Student: Two sequences to begin with. The target is protein S100-Z-like from the frog Pseudophryne corroboree, possibly one domain of it: MPTQLETALEEMIAVFYEFSKQEGNQNLLTKGELQKLLQEELKLPEWTQKDPSYVDIILKTVDENKDGQVSFEEYAKLVSRLIQSYHDFNQ
The binder is a nanobody, and this is the starting design: QVQLVESGGGLVQAGGSLRLSCAASGITSSIYATAWYRQDPGKQRALVARIYSSGSTDYDDSVKGRFTISRDNAKNTVHLQMNSLKPEDTAVYYCNALDGDELRHYWGQGTQVTVSS

Structure prediction before any mutation:
């Protein structure tokens, strides 16, 4: 049976593909798919509705090839930063 | 490293006004958003107002029309103008900044606001 951490990792991976398969290349997140992922999984709709540049800021920090899409490797780096962000917030 | 220093808290009678200030220093990256949170004893911090780098703002419904958040970019300072204060506005108010480059949060030390009836 998977451990708590193994379950969290499996769910993180599943979330990426659940959103990346919706349009375009099913192995990459488009900007629109990333925005939906952030809104639906992180419950941050007011941030994205009132300041859409948040998605652009995130893309700037993780989109290494500058094509406006996010690979799984870039998504994993984003998740690492979100863990730190949530940890900082709860200090 | 980024440091936030709040000022402007204190004791005020109901109906009065206070102006909170959050001065930032040590900034080496882009600040995406700065916000004021309040904390009641035994509760989690709750958003009061936020200003984004774009200039857009968010307010909790309980403070709309009474509180105004603003930014002075020349001084790296964010203000919360608190008008028509009510006893239920009594709380510790914290400044929070979100770094847009590394997604890091920074907190100030908090400033007490007390509104007497």
């Amino acid at each position: 049976m998977p451990t708590q951490l193994e379950t969290a990792l499996e769910e993180m991976i599943a979330v990426f593909y659940e959103f990346s398969k919706q349009e375009g290349n099913q192995n990459l997140l488009t900007k629109g798919e990333l925005q939906k992922l952030l809104q639906e999984e992180l419950k941050l709709p007011e941030w994205t509705q009132k300041d859409p540049s948040y998605v652009d800021i995130i893309l700037k920090t993780v989109d290494e090839n500058k094509d406006g899409q996010v690979s799984f490797e870039e998504y994993a780096k984003l998740v690492s930063r979100l863990i730190q962000s949530y940890h900082d917030f709860n200090q | 490293q980024v440091q936030l220093v709040e000022s402007g808290g204190g004791l005020v009678q109901a109906g009065g006004s206070l102006r909170l200030s959050c001065a930032a220093s040590g900034i080496t990256s882009s600040i995406y958003a700065t916000a004021w949170y309040r904390q009641d004893p035994g509760k989690q911090r709750a958003l009061v107002a936020r200003i984004y780098s774009s200039g857009s703002t968010d307010y909790d419904d309980s403070v709309k029309g009474r509180f105004t958040i603003s930014r002075d970019n020349a001084k790296n300072t964010v203000h919360l103008q608190m008008n028509s204060l009510k006893p239920e506005d009594t709380a510790v108010y914290y400044c929070n900044a979100l770094d847009g480059d590394e997604l890091r949060h920074y907190w100030g030390q908090g400033t007490q606001v007390t509104v007497s009836s």
Where do they meet?

Tutor: S100 proteins are small, mostly helical calcium-binding proteins. The nanobody lies across two neighbouring stretches of this one. On the first, binder Y32 (CDR1) packs on target D51, Y54 and I57, Y52 (CDR2) on W47 and D51, and R50 (CDR2) and L98 (CDR3) on W47, while D58 (CDR2) rests on K50. On the second, CDR3 does most of the work. The backbones of D101 and L103 hydrogen-bond to target R81 and S85, R104 forms a salt bridge with D88, and H105 contacts S85, D88 and F89. Framework residues Y37 and W107 pack on F89, and W107 also hydrogen-bonds to the backbone of D88 and F89. Structures and binding verdicts alike are computed here, not measured, so whether any design really binds is unknown.

Student: The first trial makes two CDR3 mutations, D101E and L103G. Which way does binding to the target go?

Tutor: Sharply downward, by prediction, so the starting design stays the running best. Both original residues hold the target through their backbones, D101 at R81 and L103 at S85. The model settles on no trustworthy pose for the variant, so its new contacts can't be read. D101E keeps the negative charge, whereas L103G removes a whole greasy side chain. That loss may matter more, but the pair can't be separated here.

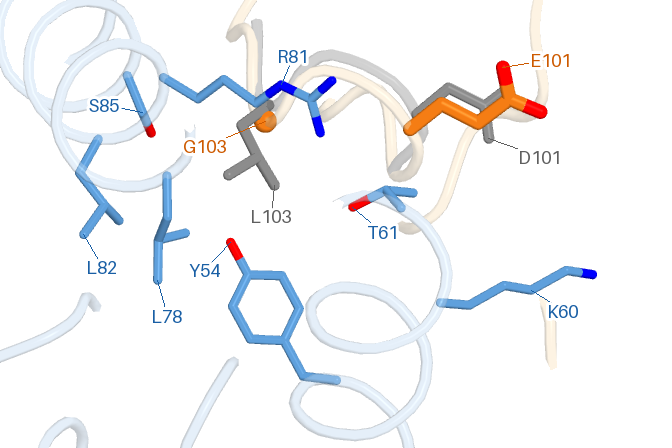
Close-up of D101E and L103G, with old side chains in gray, new ones in orange and target residues including R81, L82 and S85 in blue. Here and below, any dashes link polar atoms that lie close in one sampled model; only those that persist from model to model count as bonds in the text.

Student: Next trial: T57I, in CDR2. Would it destabilise the complex?

Tutor: No, predicted stability stays about the same, and the mutation isn't carried forward. Neither the old threonine nor the new isoleucine has a steady contact with the target. With nothing to touch, swapping a polar side chain for a greasy one probably has little to act on.

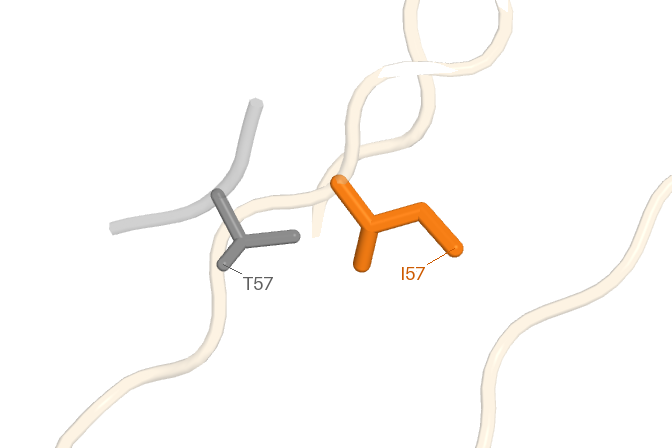
Close-up of T57I, with no target residue near enough to be drawn.

Student: The next trial has L103N alone. How does predicted affinity change?

Tutor: It falls a long way, and the running best keeps L103. The leucine's backbone bonds to target S85, and its side chain points into a region with I58, L78 and L82 nearby. The variant has no dependable pose. Asparagine is polar, so it probably suits such greasy surroundings poorly.

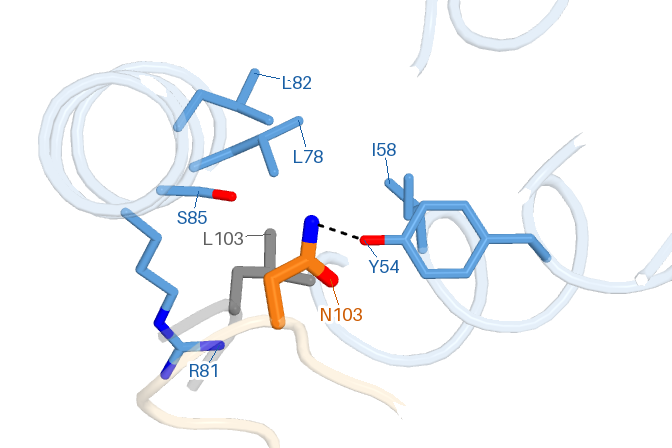
Close-up of L103N beside target residues including I58, L78, L82 and S85.

Student: And L103I at the same place: a weaker or stronger partner?

Tutor: Apparently neither; the prediction is about level, so L103 stays. I103 keeps the backbone hydrogen bond to target S85 and packs on I58, T61 and S85, though binder D101 loses its backbone bond to R81. Isoleucine is as greasy as leucine and similar in size, which probably explains why it is tolerated.

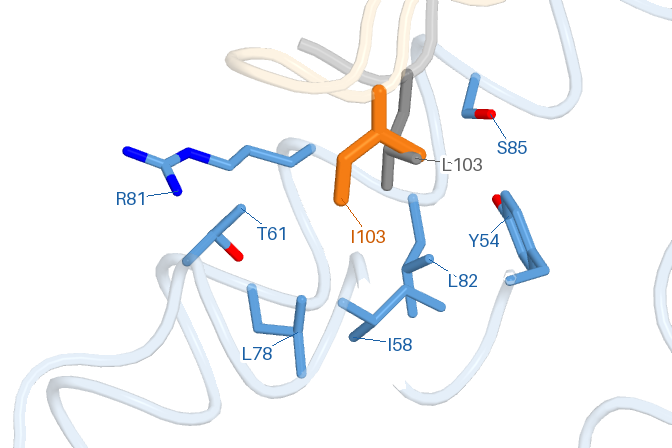
Close-up of L103I beside target residues including I58, T61 and S85.

Student: Next trial: Y52I in CDR2 with R104K in CDR3. Which direction does binding take?

Tutor: Downward, in the prediction, and neither mutation is kept. Y52 had packed on target W47 and D51, and R104 had paired with D88. The variant's pose is too uncertain to show what replaces those contacts. Y52I gives up an aromatic ring, while R104K keeps the positive charge but changes its shape. Either could be responsible.

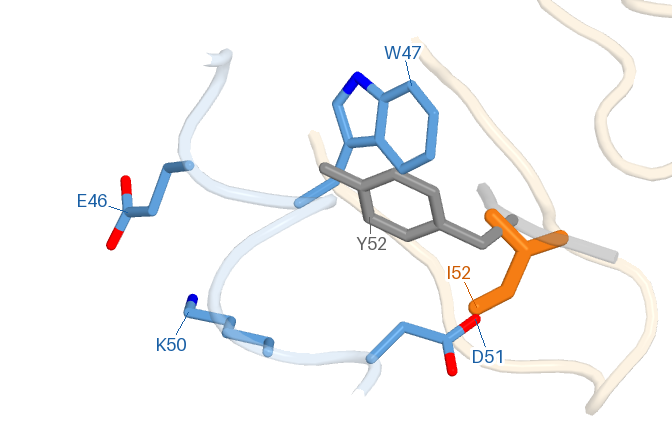
Close-up of Y52I, with the target's E46, W47, K50 and D51.

Student: The next trial tries L103R. Does it destabilise the complex?

Tutor: Yes, severely, according to the prediction, so the running best is unchanged. Where leucine had sat with its backbone bonded to target S85, arginine yields no reliable pose. It is long and positively charged, and target R81 is close by, so size, charge or both may be at fault.

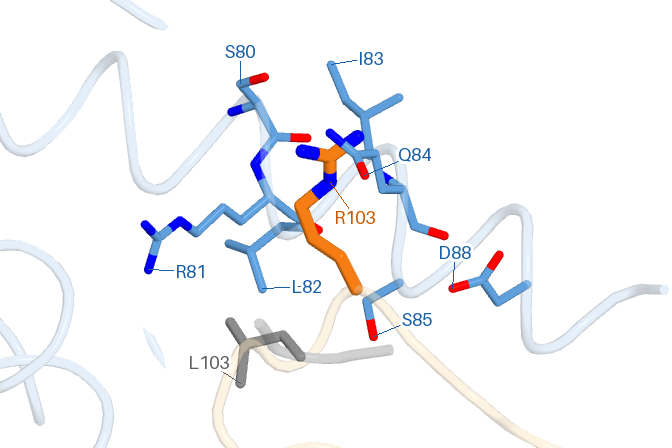
Close-up of L103R, the variant laid onto the earlier design's pose, with target residues including R81, S85 and D88.

Student: Next trial: Y52T with H105K. What happens to predicted affinity?

Tutor: It drops a great deal, and both mutations are discarded. Binder H105 had been busy, hydrogen-bonding to target S85, packing on S85, D88 and F89, and bonding to D88 through its backbone. Y52 had packed on W47 and D51. The variant's pose can't be trusted. Both mutations remove an aromatic ring, a plausible cause, but the trial doesn't say which loss counts more.

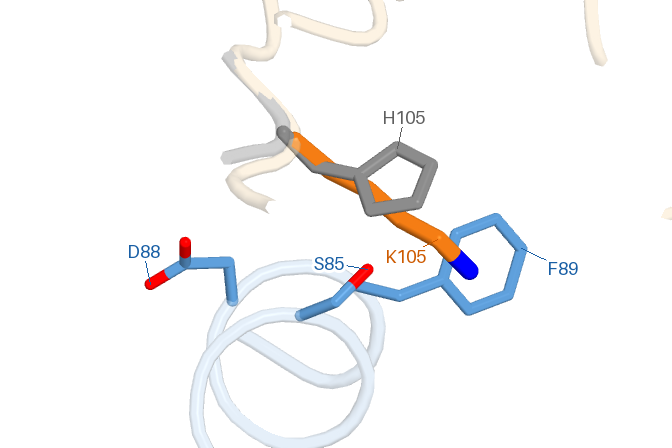
Close-up of H105K, the variant laid onto the earlier design's pose, with the target's S85, D88 and F89.

Student: The next trial pairs G100F with H105D, both in CDR3. Weaker or stronger?

Tutor: Much weaker, the model predicts, so neither goes forward. G100 had only grazed target I57 and T61, while H105 had the same full set of contacts as before. Again there is no pose to rely on. H105D loses the ring and brings a negative charge towards D88, which probably hurts, but G100F also forces bulk into a tight spot, so the blame stays shared.

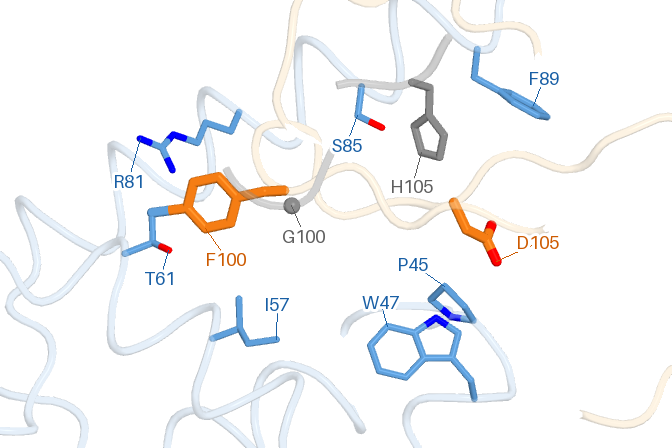
Close-up of G100F and H105D, with target residues including I57, T61, S85 and F89.

Student: Next trial: N96Q, at the start of CDR3. Which way does binding move?

Tutor: Down, by prediction, and N96 remains. The asparagine makes only slight contact with target F89, and the variant has no clear pose. Glutamine has the same polar group on a longer chain, so the extra length may be what fits badly. The contacts themselves don't settle it.

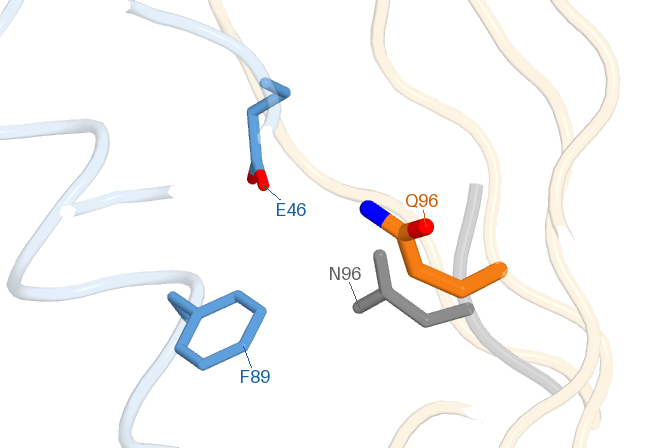
Close-up of N96Q beside the target's E46 and F89.

Student: The next trial is R104N on its own. Does that destabilise the complex?

Tutor: Yes, strongly, in the model's view, and R104 stays in the running best. The arginine packs on target D88 and forms a salt bridge with it. Asparagine is shorter and uncharged, so it can't make that salt bridge, the likeliest reason for the fall. The variant's own pose is unreliable.

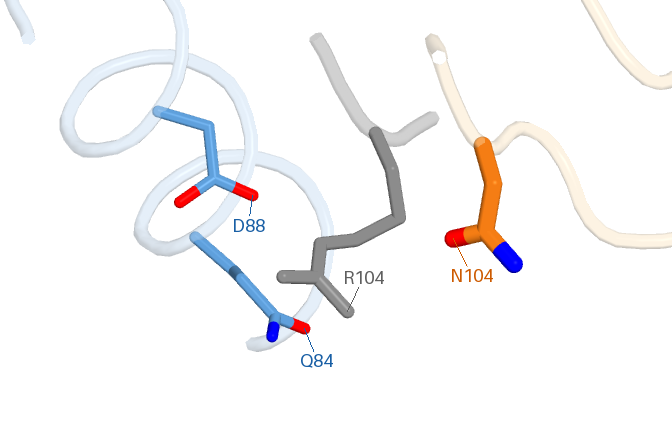
Close-up of R104N beside the target's Q84 and D88.

Student: Next trial: Y52E and S56G, both in CDR2. How does predicted affinity respond?

Tutor: It holds roughly steady, so neither mutation is adopted. Y52 gives up its packing on target W47 and D51. E52 sits near D51, a like charge, but hydrogen-bonds to S53. Position 56 touches nothing steadily before or after. Elsewhere, binder R50 now packs on D51 and H105 on W47, while D101 loses its bond to R81. Gains and losses may simply offset each other.

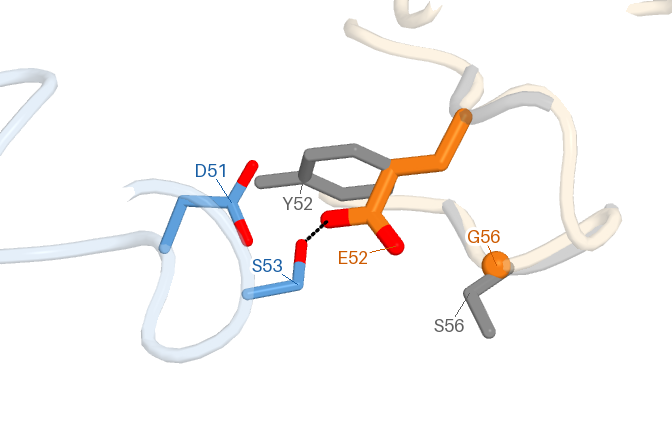
Close-up of Y52E and S56G, the old binder laid onto the new pose, with the target's D51 and S53.

Student: The next trial has Y32G in CDR1. Is it a weaker or stronger partner?

Tutor: Stronger, the model predicts, and G32 enters the running best. That is surprising, because Y32 had packed on target D51, Y54 and I57, and glycine only brushes I57. Binder Y52 now packs on Y54 and I57, perhaps using room the smaller residue leaves. Against that, D101 loses its bond to R81 and binder K64 comes near K50, a like charge. The contacts don't fully explain the gain.

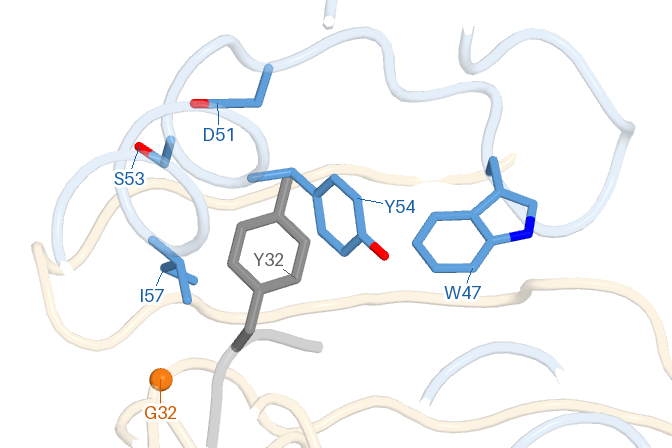
Close-up of Y32G, with the target's W47, D51, S53, Y54 and I57.

Student: From that design, the next trial makes G32Y and L98F. Which way does binding go?

Tutor: Upward again, by prediction, and both mutations are carried forward. Y32 returns, packing on target D51, P52 and I57, with its side chain hydrogen-bonded to the backbone of D51 and P52. In CDR3, L98 had packed on Y54 and I57; F98 keeps I57. Y52 drops its packing on S53, Y54 and I57 but bonds to the backbone of K50, and S54 bonds to D51.

Student: Can either mutation take the credit?

Tutor: Not for this step. But with Y32 restored, the running best differs from the starting design only by L98F, and it is predicted to be better. So L98F helps in that setting, perhaps because its aromatic ring suits this greasy patch.

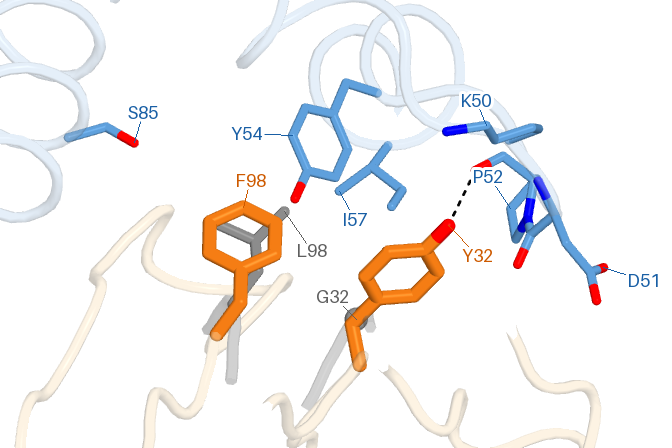
Close-up of G32Y and L98F, with target residues including D51, P52, Y54 and I57.

Student: Next trial: Y32F with H105Y. Would this destabilise the complex?

Tutor: No, it is predicted to be more stable, and both mutations join the running best. F32 loses the hydrogen bonds to the backbone of target D51 and P52 but packs on P52, Y54 and I57. H105 had packed on D88 and F89; Y105 keeps those, adds packing on W47 and S85 and a hydrogen bond to W47, and retains its backbone bond to D88. Tyrosine's larger ring and hydroxyl may explain its wider reach, though the trial can't divide the credit.

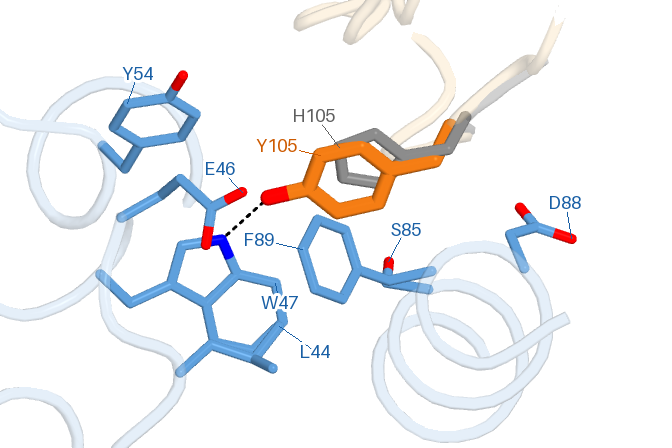
Close-up of H105Y, with target residues including W47, S85, D88 and F89.

Student: The next trial combines D58L in CDR2 with L103D in CDR3. What becomes of predicted affinity?

Tutor: It falls steeply, so both are dropped. D58 now barely reaches target Q49, whereas L103 packs on I58, T61 and R81 and keeps its backbone bond to S85. No credible pose emerges for the variant. A charged aspartate probably sits badly beside I58, but D58L was changed too, so this remains an inference.

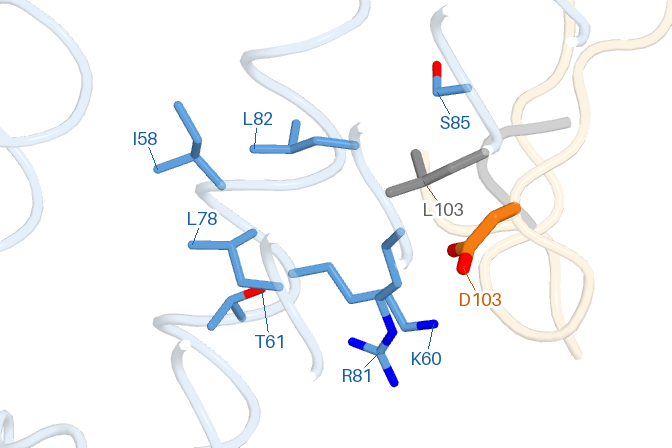
Close-up of L103D, with target residues including I58, T61, R81 and S85.

Student: Next trial: A33V in CDR1 and R50P in CDR2. Weaker or stronger?

Tutor: Far weaker, by prediction, and neither is kept. In the running best, R50 has a salt bridge with target E46 and a hydrogen bond to Y54; A33 only skims Y54. In the variant, V33 and P50 both pack on W47, the whole pose shifts, and F32 loses P52, Y54 and I57. Proline has no charge to offer E46, a likely part of the loss, though A33V may contribute.

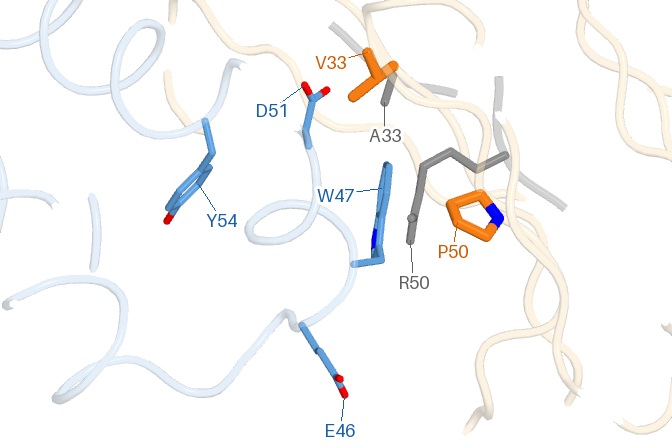
Close-up of A33V and R50P, with the target's E46, W47, D51 and Y54.

Student: The next trial makes D101Y and Y105F. Which direction this time?

Tutor: Steeply downward, the model predicts, so D101 and Y105 stay. Y101 keeps the backbone bond to target R81 and adds packing on I57. F105 still packs on S85, D88 and F89, and gains L44 and E46, but loses W47 and its backbone bond to D88. F32 and Y52 also let go of P52. Phenylalanine lacks the hydroxyl, which may explain the missing hydrogen bond to W47; D101Y could be just as much to blame.

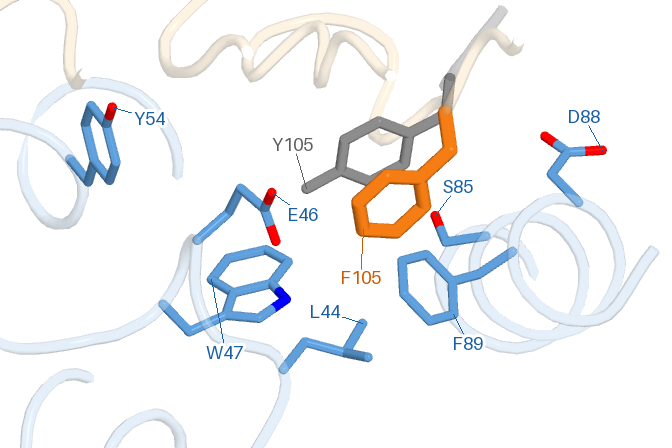
Close-up of Y105F, with target residues including L44, E46, W47, D88 and F89.

Student: Next trial: F98Y in CDR3. Does it destabilise the complex?

Tutor: Yes, badly, in the prediction, and F98 stays. F98 packs on target Y54; Y98 packs on W47 instead, the pose shifts, and F32 and Y52 both lose P52. The only chemical difference is an added hydroxyl, so that polar group probably doesn't fit where the plain ring did.

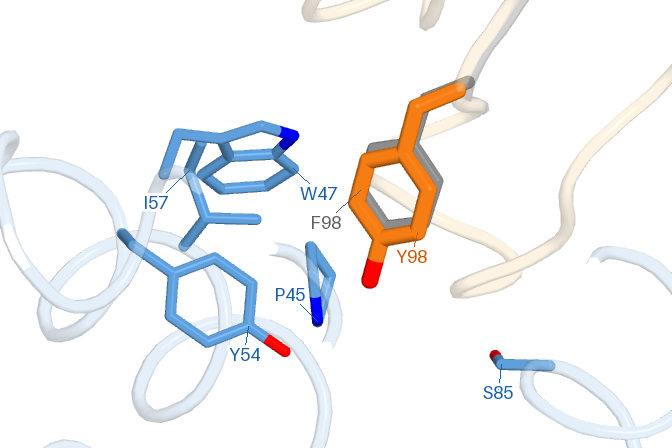
Close-up of F98Y, with the target's P45, W47, Y54, I57 and S85.

Student: So which design comes out on top?

Tutor: The one carrying Y32F, L98F and H105Y relative to the start, predicted to bind far better than the starting design: QVQLVESGGGLVQAGGSLRLSCAASGITSSIFATAWYRQDPGKQRALVARIYSSGSTDYDDSVKGRFTISRDNAKNTVHLQMNSLKPEDTAVYYCNAFDGDELRYYWGQGTQVTVSS

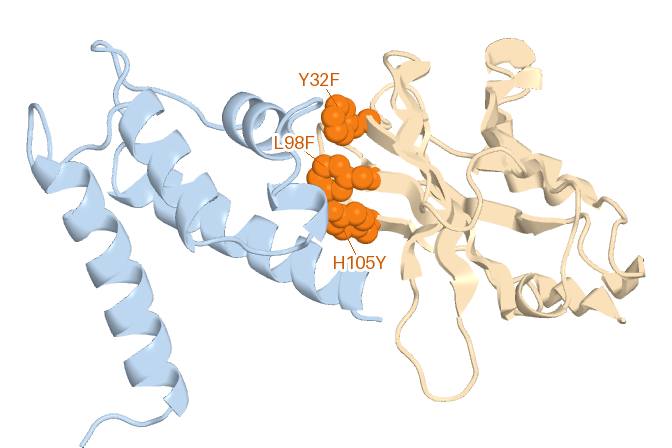
The whole final complex, target in pale blue and binder in pale orange, with the side chains at 32, 98 and 105 that differ from the start as orange spheres.

Student: What, then, does this target want from a binder?

Tutor: The predictions favor a greasy, aromatic patch beside a few well-placed charges. Against target P52, Y54 and I57, they favor phenylalanine at 98, and tyrosine there is a poor swap. Position 32 is less clear: glycine, tyrosine and phenylalanine all appear in improved designs, the last two alongside other mutations.

At 103, keep leucine or isoleucine near I58 and T61; avoid glycine, polar and charged residues. At 104, keep arginine for D88; asparagine fares far worse, and lysine is doubtful because it was only tried with Y52I. At 105, tyrosine looks best, reaching W47, S85, D88 and F89. Lysine, aspartate and phenylalanine all appear in much weaker designs, but never alone.

At 50, arginine pairs with E46, and proline is a risk, again with a partner mutation clouding the case. Position 52 seems more forgiving, since glutamate with S56G holds level. Keep N96, where even one extra carbon is predicted to cost binding. Y37 and W107 on F89, and R45 at the backbone of Q91, also support the final interface; they were never varied, so the safest course is to leave them alone.